# Substitutions in a minibinder against a Bacillaceae group-specific protein

The target is a group-specific protein from Bacillaceae: MAIPYIDINNVLQKWAANDPPIEGFTVENVLASVHLPISKYEEVVDYLMRKRGYELIPLKMLLCPKNHKGPVFELDQPIDDEEIFECFCGEDYYYEPEKVLLVFNFTEDFKKEALKKKTISQERMLTLV

The starting binder is: SEEEEKRRKEILKFLEEIAEKINKWIEEMAELGDQEVIQKLMILSRLAFLLMYKVLRGTVTEEELEDFMKEYKDKAEEYKKAKAEKLAQ

The predicted pose of the binder on its target:
């Protein structure tokens, strides 16, 4: 199964142009969106990481013990292993490496460009005979 | 062993279908603008993929599948509620 790079790019543009943008997504969310199996995880991670600083901002997110969203950190930011984190669900927890999730946000420039492209497409649809 | 491999393929197919269904829910909630539900569904989709990996390695347990299905059903109900609330606006 080949990597549908065009479909991935279209999904990213769609998410970046949403109001508000769909941010904090994972590699697995991208796999599901373009119908790729988990065996393509590393190829898609590599592709998304190449977009760092252009379209994407890779980050790391803590998950609480019940897998709720926790705080988000820069990739190179150390996480204090002595800090107690609090979840809205009532769980107090410490940082655990296996409870860290790679997630992505969009750069401001890419969000602006994606919204511009969405607007142009909508105008083109309305003017076609 | 042939029966176990067939069962693993059936579980994989089932989990793949669930992950794609969750993705459709994410896309629908994106159109409705419910970021909170989207985030929960994104994490649930990841859990489905983690189980697929365990199925491929032969390390998945029935308890893990049952726990995931409980989470999936809970999030499906949350999605339905959120969708109905957004459509009523």
């Amino acid at each position: 199964m080949a990597i549908p790079y065009i479909d991935i790019n279209n999904v990213l543009q769609k998410w970046a142009a949403n109001d508000p943008p769909i941010e904090g997504f994972t590699v697995e969310n991208v796999l599901a969106s373009v119908h790729l199996p988990i065996s393509k995880y590393e190829e898609v991670v590599d592709y998304l990481m190449r977009k760092r600083g252009y379209e994407l901002i890779p980050l790391k997110m803590l998950l609480c013990p019940k897998n709720h969203k926790g705080p988000v950190f820069e990739l190179d930011q150390p996480i204090d292993d002595e800090e107690i984190f609090e979840c809205f669900c009532g769980e107090d927890y410490y940082y655990e490496p296996e409870k860290v999730l790679l997630v992505f946000n969009f750069t401001e420039d890419f969000k602006k460009e994606a919204l511009k492209k969405k607007t142009i497409s909508q105008e083109r649809m309305l003017t076609l005979v | 062993s042939e029966e176990e491999e067939k069962r693993r393929k059936e579980i994989l197919k089932f989990l793949e279908e669930i992950a794609e269904k969750i993705n459709k829910w994410i896309e629908e909630m994106a159109e409705l603008g419910d970021q909170e539900v989207i985030q929960k569904l994104m994490i649930l989709s990841r859990l489905a993929f983690l189980l697929m990996y365990k199925v491929l390695r032969g390390t998945v347990t029935e308890e893990e599948l049952e726990d995931f299905m409980k989470e999936y059903k809970d999030k499906a109900e949350e999605y339905k509620k959120a969708k109905a609330e957004k459509l009523a606006q």

All structures and binding changes here come from computational prediction, not laboratory measurement.

## 1. Glutamate 20 to serine

Is the binder worse after changing its glutamate 20 to serine? No, it is predicted to bind about the same. In the binder's first helix, Glu20 hydrogen-bonds to target His35. Serine makes no lasting contact, and the bond from binder Asn23 to target Ser33 also disappears, so both bonds seem dispensable here. The starting design remains the parent sequence.

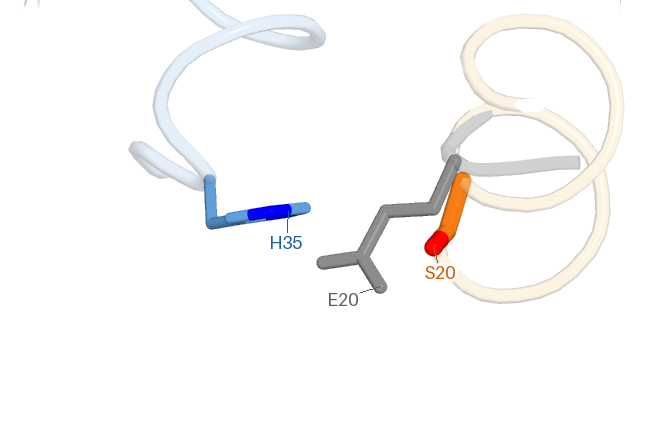
Glutamate 20 to serine near target His35, with the old side chain gray, the new one orange and the target blue. Only one of the repeated predictions is pictured each time, with dashes for its possible hydrogen bonds; the description keeps to bonds found in a majority of the models.

## 2. Alanine 30 to glutamine

Judge the alanine 30 to glutamine variant: does binding drop? Yes, predicted binding drops. Ala30, in the first helix, rests against target Ile22 and hydrogen-bonds through its backbone to target Asn18. The variant cannot be placed reliably, so a mismatch between polar glutamine and nonpolar Ile22 is only an inference.

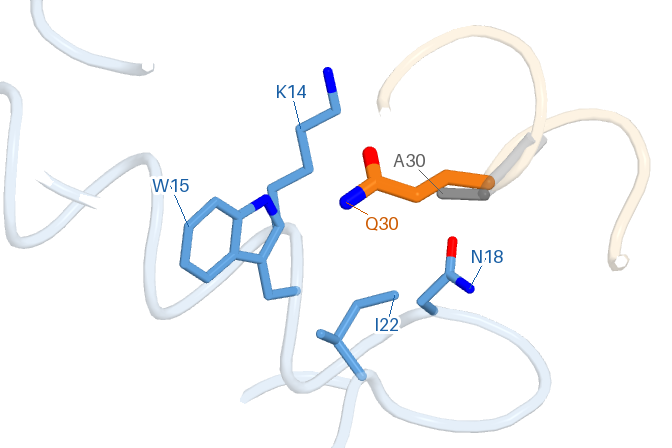
Alanine 30 to glutamine, with target Lys14, Trp15, Asn18 and Ile22.

## 3. Glutamate 27 to aspartate

Would you expect glutamate 27 to aspartate to destabilise the complex? No, predicted stability stays about the same. The shorter acid keeps the salt bridge from the first helix to target Lys14 but loses the hydrogen bond to target Trp15, which apparently adds little. Glutamate stays.

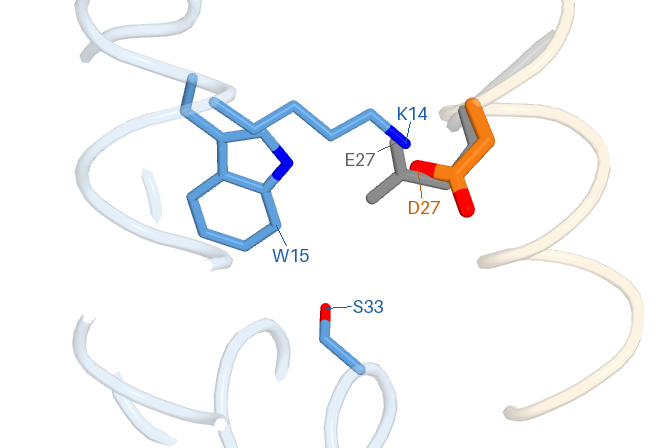
Glutamate 27 to aspartate, with target Lys14, Trp15 and Ser33.

## 4. Serine 45 to phenylalanine

Does serine 45 to phenylalanine make a worse binder than the parent sequence? Yes, it is predicted to bind worse. Ser45, in the second helix, only grazes target Glu28, Asn29 and Ala32. There may be no room for an aromatic ring, though the variant yields no dependable structure to confirm this.

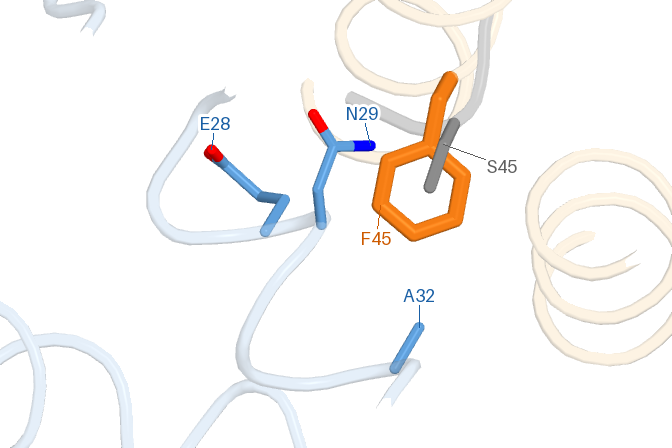
Serine 45 to phenylalanine, with target Glu28, Asn29 and Ala32.

## 5. Tyrosine 53 to phenylalanine

Judge the tyrosine 53 to phenylalanine variant: does binding drop? No, computed binding holds steady. Tyr53, in the second helix, brushes target Ile38, while phenylalanine finds no consistent partner. The hydroxyl seems to matter little at such a marginal contact, and the parent sequence is unchanged.

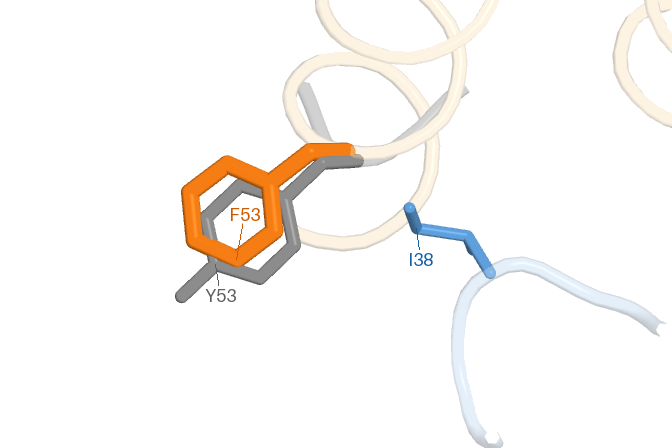
Tyrosine 53 to phenylalanine, with target Ile38.

## 6. Phenylalanine 49 to leucine

Would you expect phenylalanine 49 to leucine to destabilise the complex? No, the complex is predicted to be greatly stabilised. Phe49, in the second helix, lies against target Glu28, Leu31, Ala32 and Ile38. Leucine meets target Thr26 and Glu28, and the binder shifts. Its Glu16 now touches target Pro37 and Ile38 and hydrogen-bonds to the latter's backbone.

In exchange, binder Gln35 loses its bond to the backbone of target Pro21, while binder Met42 and Ile43 stop packing against target Asn29 and Lys69, respectively. A smaller hydrophobic side chain may let the binder seat better overall. Leu49 enters the parent sequence.

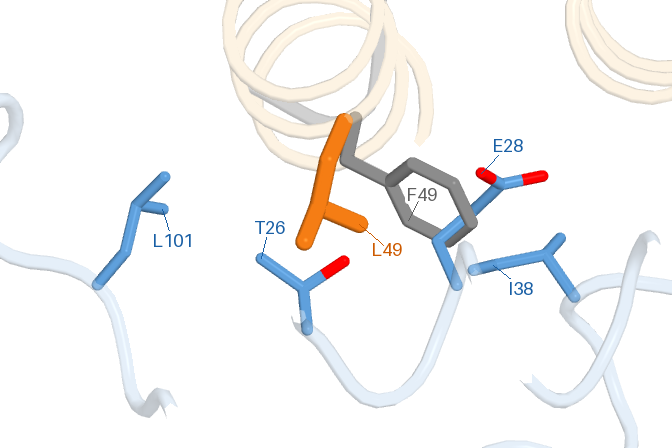
Phenylalanine 49 to leucine, with the old binder laid onto the new pose beside target Thr26, Glu28, Ile38 and Leu101.

## 7. Methionine 52 to leucine

Is the binder worse after changing methionine 52 to leucine? Yes, it is predicted to bind far worse. Met52, in the second helix, presses against target Glu28 and Ile38, which leucine scarcely reaches. Binder Glu20 also loses its bond to target His35. Methionine's longer, flexible chain probably spans a gap that branched leucine cannot.

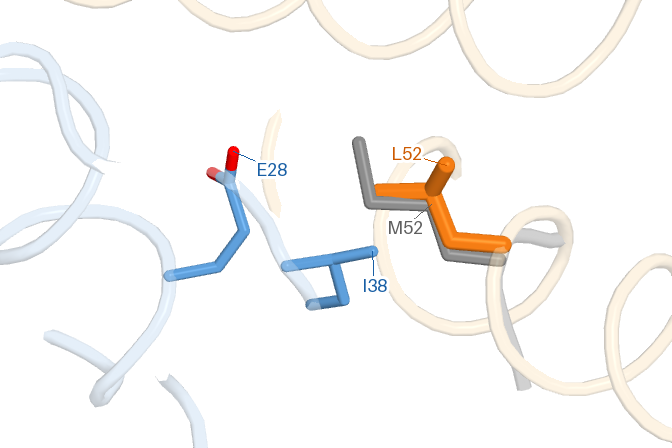
Methionine 52 to leucine, with target Glu28 and Ile38.

## 8. Arginine 46 to methionine

Judge the arginine 46 to methionine variant: does binding drop? Yes, predicted binding drops sharply. From the second helix, Arg46 hydrogen-bonds to the backbone of target Gly24 and leans on target Met61 and Leu101. Methionine offers only packing, against target Thr26, Leu63 and Leu101.

Some packing is gained elsewhere, but binder Asn23 loses its bonds to target Asn29 and Ser33, and binder Glu16 its packing against target Ile38. Position 46 may need a side chain that can donate a hydrogen bond.

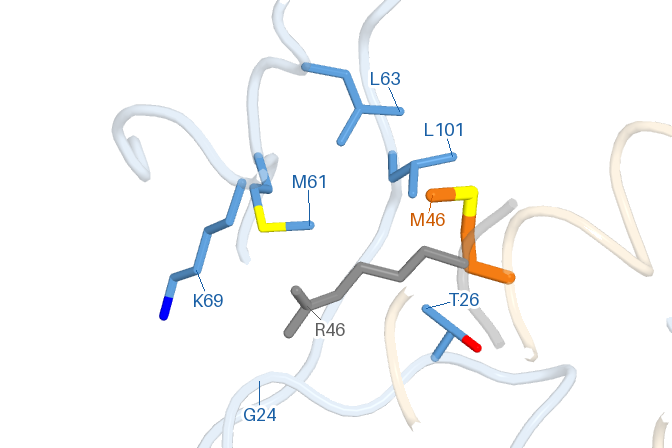
Arginine 46 to methionine, with target Gly24, Thr26, Met61, Leu63, Lys69 and Leu101.

## 9. Leucine 50 to lysine

Would you expect leucine 50 to lysine to destabilise the complex? Yes, the modelled complex is destabilised. Leu50, in the second helix, sits against target Leu101, whereas lysine merely skims target Leu63, Asn67 and Lys99. Binder Tyr53 also loses a hydrogen bond to target Tyr41. Trading a hydrophobic contact for a poorly partnered charge is a plausible cause.

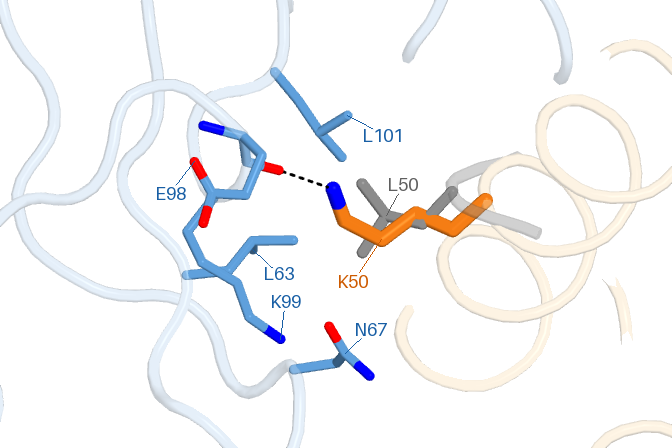
Leucine 50 to lysine, with target Leu63, Asn67, Glu98, Lys99 and Leu101.

## 10. Leucine 49 to asparagine

Does leucine 49 to asparagine make a worse binder than the parent sequence? Yes, it is predicted to bind much worse. Asparagine keeps the contact with target Glu28 but not Thr26, and binder Glu27 loses a hydrogen bond to target Ser33. Since the two side chains are similar in size, leucine's advantage probably depends on being nonpolar as well as compact.

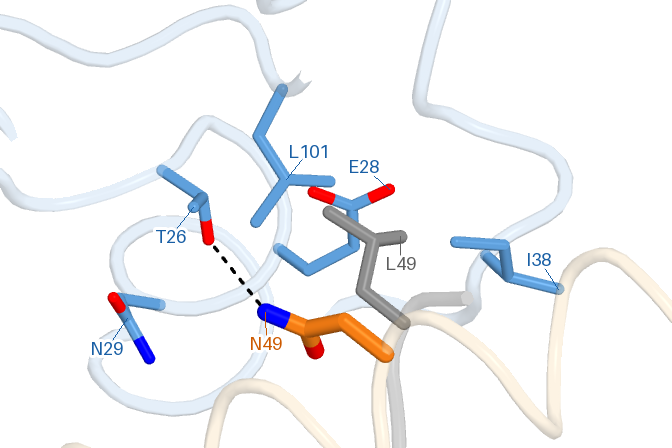
Leucine 49 to asparagine, with target Thr26, Glu28, Asn29, Ile38 and Leu101.

## 11. Methionine 42 to valine

Judge the methionine 42 to valine variant: does binding drop? Yes, computed binding drops steeply. Met42, in the second helix, rests on target Phe25, while valine makes only glancing contact with target Gly24, Thr26 and Asn29. The binder moves, gaining packing at target Leu63 and Lys69 but losing some at Ile38 and Met61. Valine seems too short to anchor this spot.

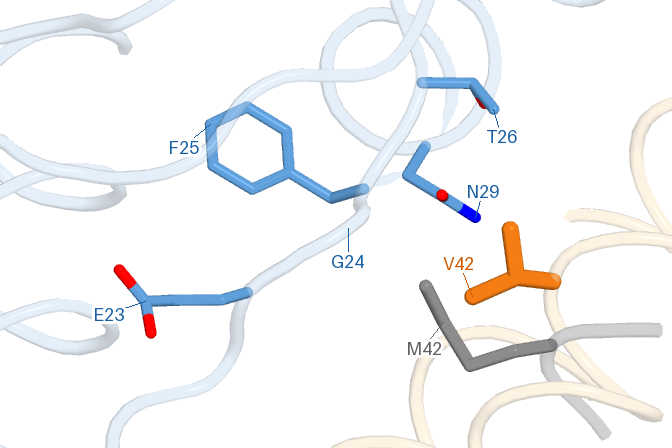
Methionine 42 to valine, with target Glu23, Gly24, Phe25, Thr26 and Asn29.

## 12. Glutamate 20 to glutamine

Would you expect glutamate 20 to glutamine to destabilise the complex? No, modelled stability is about the same. Both side chains touch target Ala32 and His35 and hydrogen-bond to the histidine, so the negative charge appears unnecessary. The parent sequence keeps glutamate.

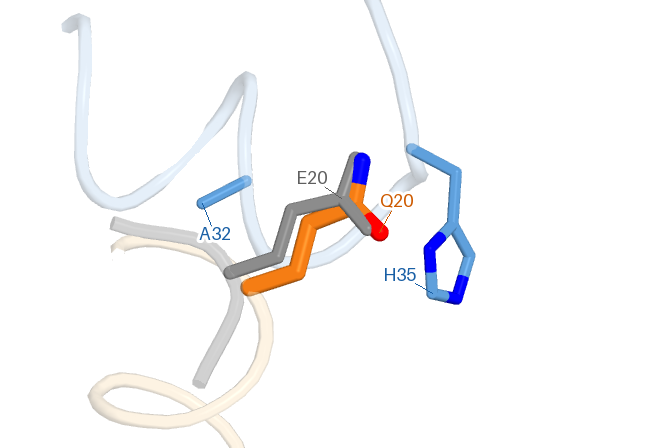
Glutamate 20 to glutamine, with target Ala32 and His35.

## 13. Arginine 46 to threonine

Is the binder worse after changing arginine 46 to threonine? No, it is predicted to bind better. Threonine gives up arginine's contacts with target Gly24 and Met61, but hydrogen-bonds to target Thr26 and Asn29 and nestles against Thr26, Glu28 and Leu101.

As the binder repositions, its Gln35 and Gln39 bond to the backbones of target Pro21 and Glu23, respectively, and its Met42 reaches target Ile22. Binder Glu16 lets go of target Pro37 and Ile38. Together with the methionine result, this suggests that hydrogen bonding matters more here than length or charge. Thr46 is carried forward.

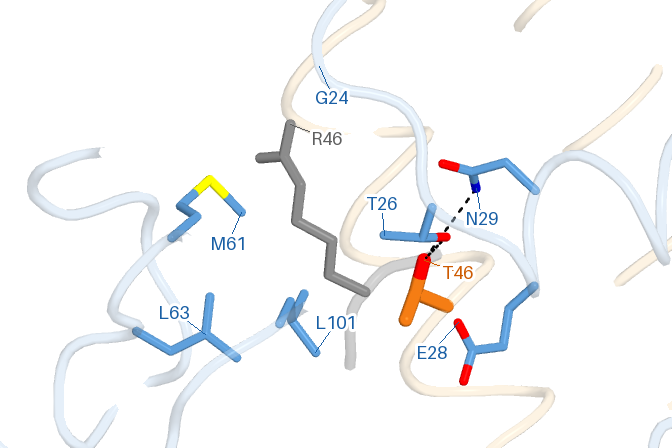
Arginine 46 to threonine, with target Gly24, Thr26, Glu28, Asn29, Met61, Leu63 and Leu101.

## 14. Leucine 47 to proline

Judge the leucine 47 to proline variant: does binding drop? Yes, predicted binding falls a long way. Leu47 contacts target Asn67 from within the second helix, and no trustworthy arrangement emerges for the variant. Proline lacks the backbone amide hydrogen that a helix relies on, so it probably distorts this central stretch of the interface.

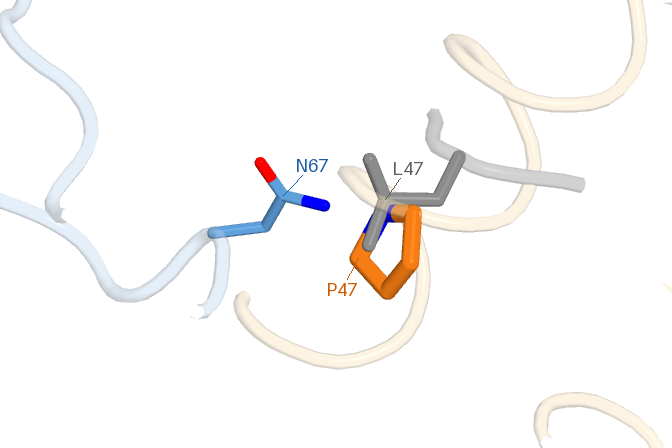
Leucine 47 to proline, with target Asn67.

## 15. Glutamine 35 to glutamate

Would you expect glutamine 35 to glutamate to destabilise the complex? No, predicted stability hardly changes. Both residues lie against target Pro20 from early in the second helix. Glutamate cannot donate glutamine's hydrogen bond to the backbone of target Pro21, but that loss seems to cost little. Glutamine is retained.

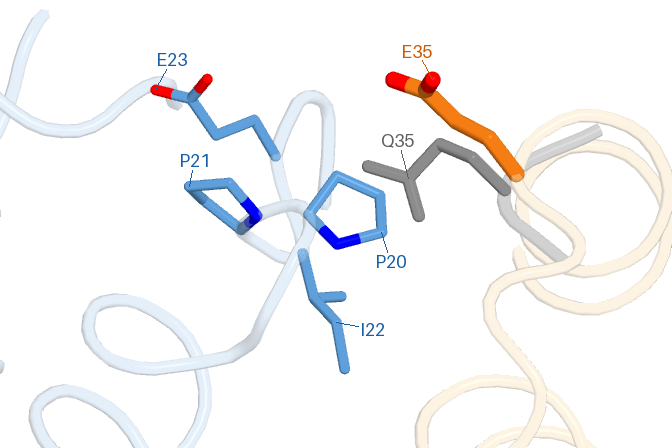
Glutamine 35 to glutamate, with target Pro20, Pro21, Ile22 and Glu23.

## 16. Glycine 33 to tyrosine

Does glycine 33 to tyrosine make a worse binder than the parent sequence? Yes, it is predicted to bind worse. Gly33, in the loop between the first two helices, lightly touches target Asp19 and Pro20. Tyrosine packs against Asp19, and binder Asn23 gains contact with target Ala32. These gains do not explain the decline; perhaps the turn needs glycine's backbone freedom.

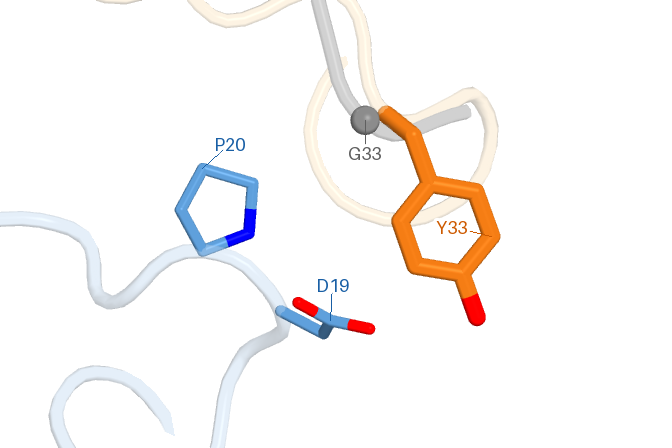
Glycine 33 to tyrosine, with target Asp19 and Pro20.

## 17. Methionine 42 to phenylalanine

Judge the methionine 42 to phenylalanine variant: does binding drop? Yes, computed binding drops. Phenylalanine preserves methionine's contacts with target Ile22, Phe25 and Asn29 and adds Trp15, but binder Gln39 loses its bond to the backbone of target Glu23. The contacts alone give no clear reason, though a rigid ring may fit less comfortably than a flexible chain.

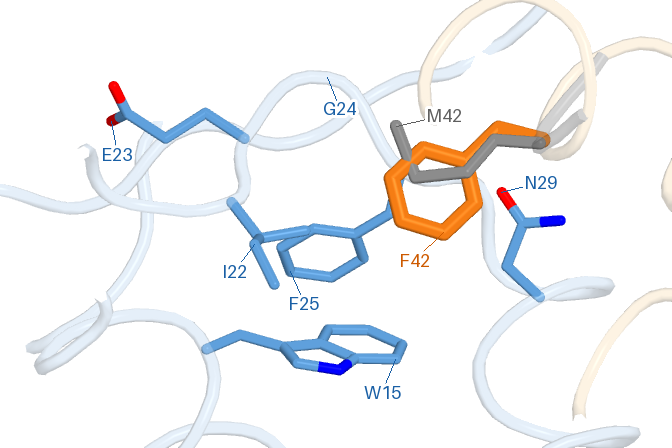
Methionine 42 to phenylalanine, with target Trp15, Ile22, Glu23, Gly24, Phe25 and Asn29.

## 18. Alanine 30 to isoleucine

Would you expect alanine 30 to isoleucine to destabilise the complex? No, the complex is predicted to be stabilised. Isoleucine still meets target Ile22, although the backbone bond to target Asn18 is gone. Binder Met42 and Leu50 gain contact with target Trp15 and Glu28, respectively, while binder Ile43 leaves target Met61. A larger nonpolar side chain plausibly fills this hydrophobic patch better. The substitution joins the parent sequence.

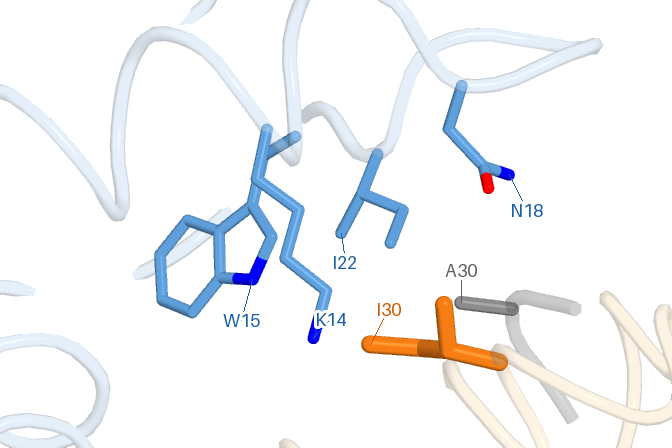
Alanine 30 to isoleucine, with target Lys14, Trp15, Asn18 and Ile22.

## 19. Isoleucine 30 to lysine

Is the binder worse after changing isoleucine 30 to lysine? Yes, it is predicted to bind far worse. Isoleucine lies against target Ile22, whereas the variant's placement is too uncertain to show contacts. A positive charge probably suits neither that hydrophobic patch nor nearby target Lys14, echoing the result with polar glutamine. Ile30 stays.

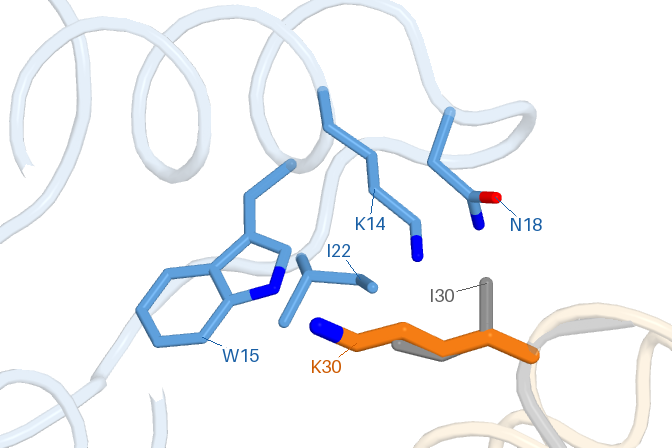
Isoleucine 30 to lysine, with the variant laid onto the earlier design's pose beside target Lys14, Trp15, Asn18 and Ile22.

## The final design and the target's preferences

The best design combines phenylalanine 49 to leucine, arginine 46 to threonine and alanine 30 to isoleucine. Its interface is modelled with confidence, and it is predicted to bind far better than the starting binder.

Its sequence is: SEEEEKRRKEILKFLEEIAEKINKWIEEMIELGDQEVIQKLMILSTLALLLMYKVLRGTVTEEELEDFMKEYKDKAEEYKKAKAEKLAQ

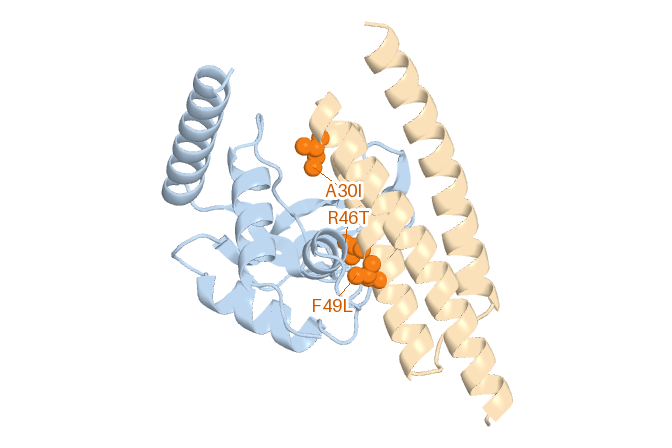
The whole final complex, with the target pale blue, the binder pale orange and the side chains that differ from the start as orange spheres.

The predictions favor an interface carried mainly by the binder's second helix. Position 42 does best with flexible methionine against target Trp15, Ile22, Phe25 and Asn29. Position 46 suits threonine, a small hydrogen-bonding partner for target Thr26 and Asn29. Position 49 suits compact, nonpolar leucine against target Glu28, Leu31 and Ile38, with binder Leu50 and Met52 worth keeping nearby. On the first helix, position 30 prefers hydrophobic isoleucine against target Ile22.

Binder positions 20, 27, 35 and 53 tolerate the substitutions tried. The predictions disfavor long polar or charged side chains at 30, asparagine or phenylalanine at 49, lysine at 50, and methionine at 46. They also argue against shorter branched replacements for the methionines at 42 and 52, aromatic rings at 33, 42 and 45, and proline within the second helix.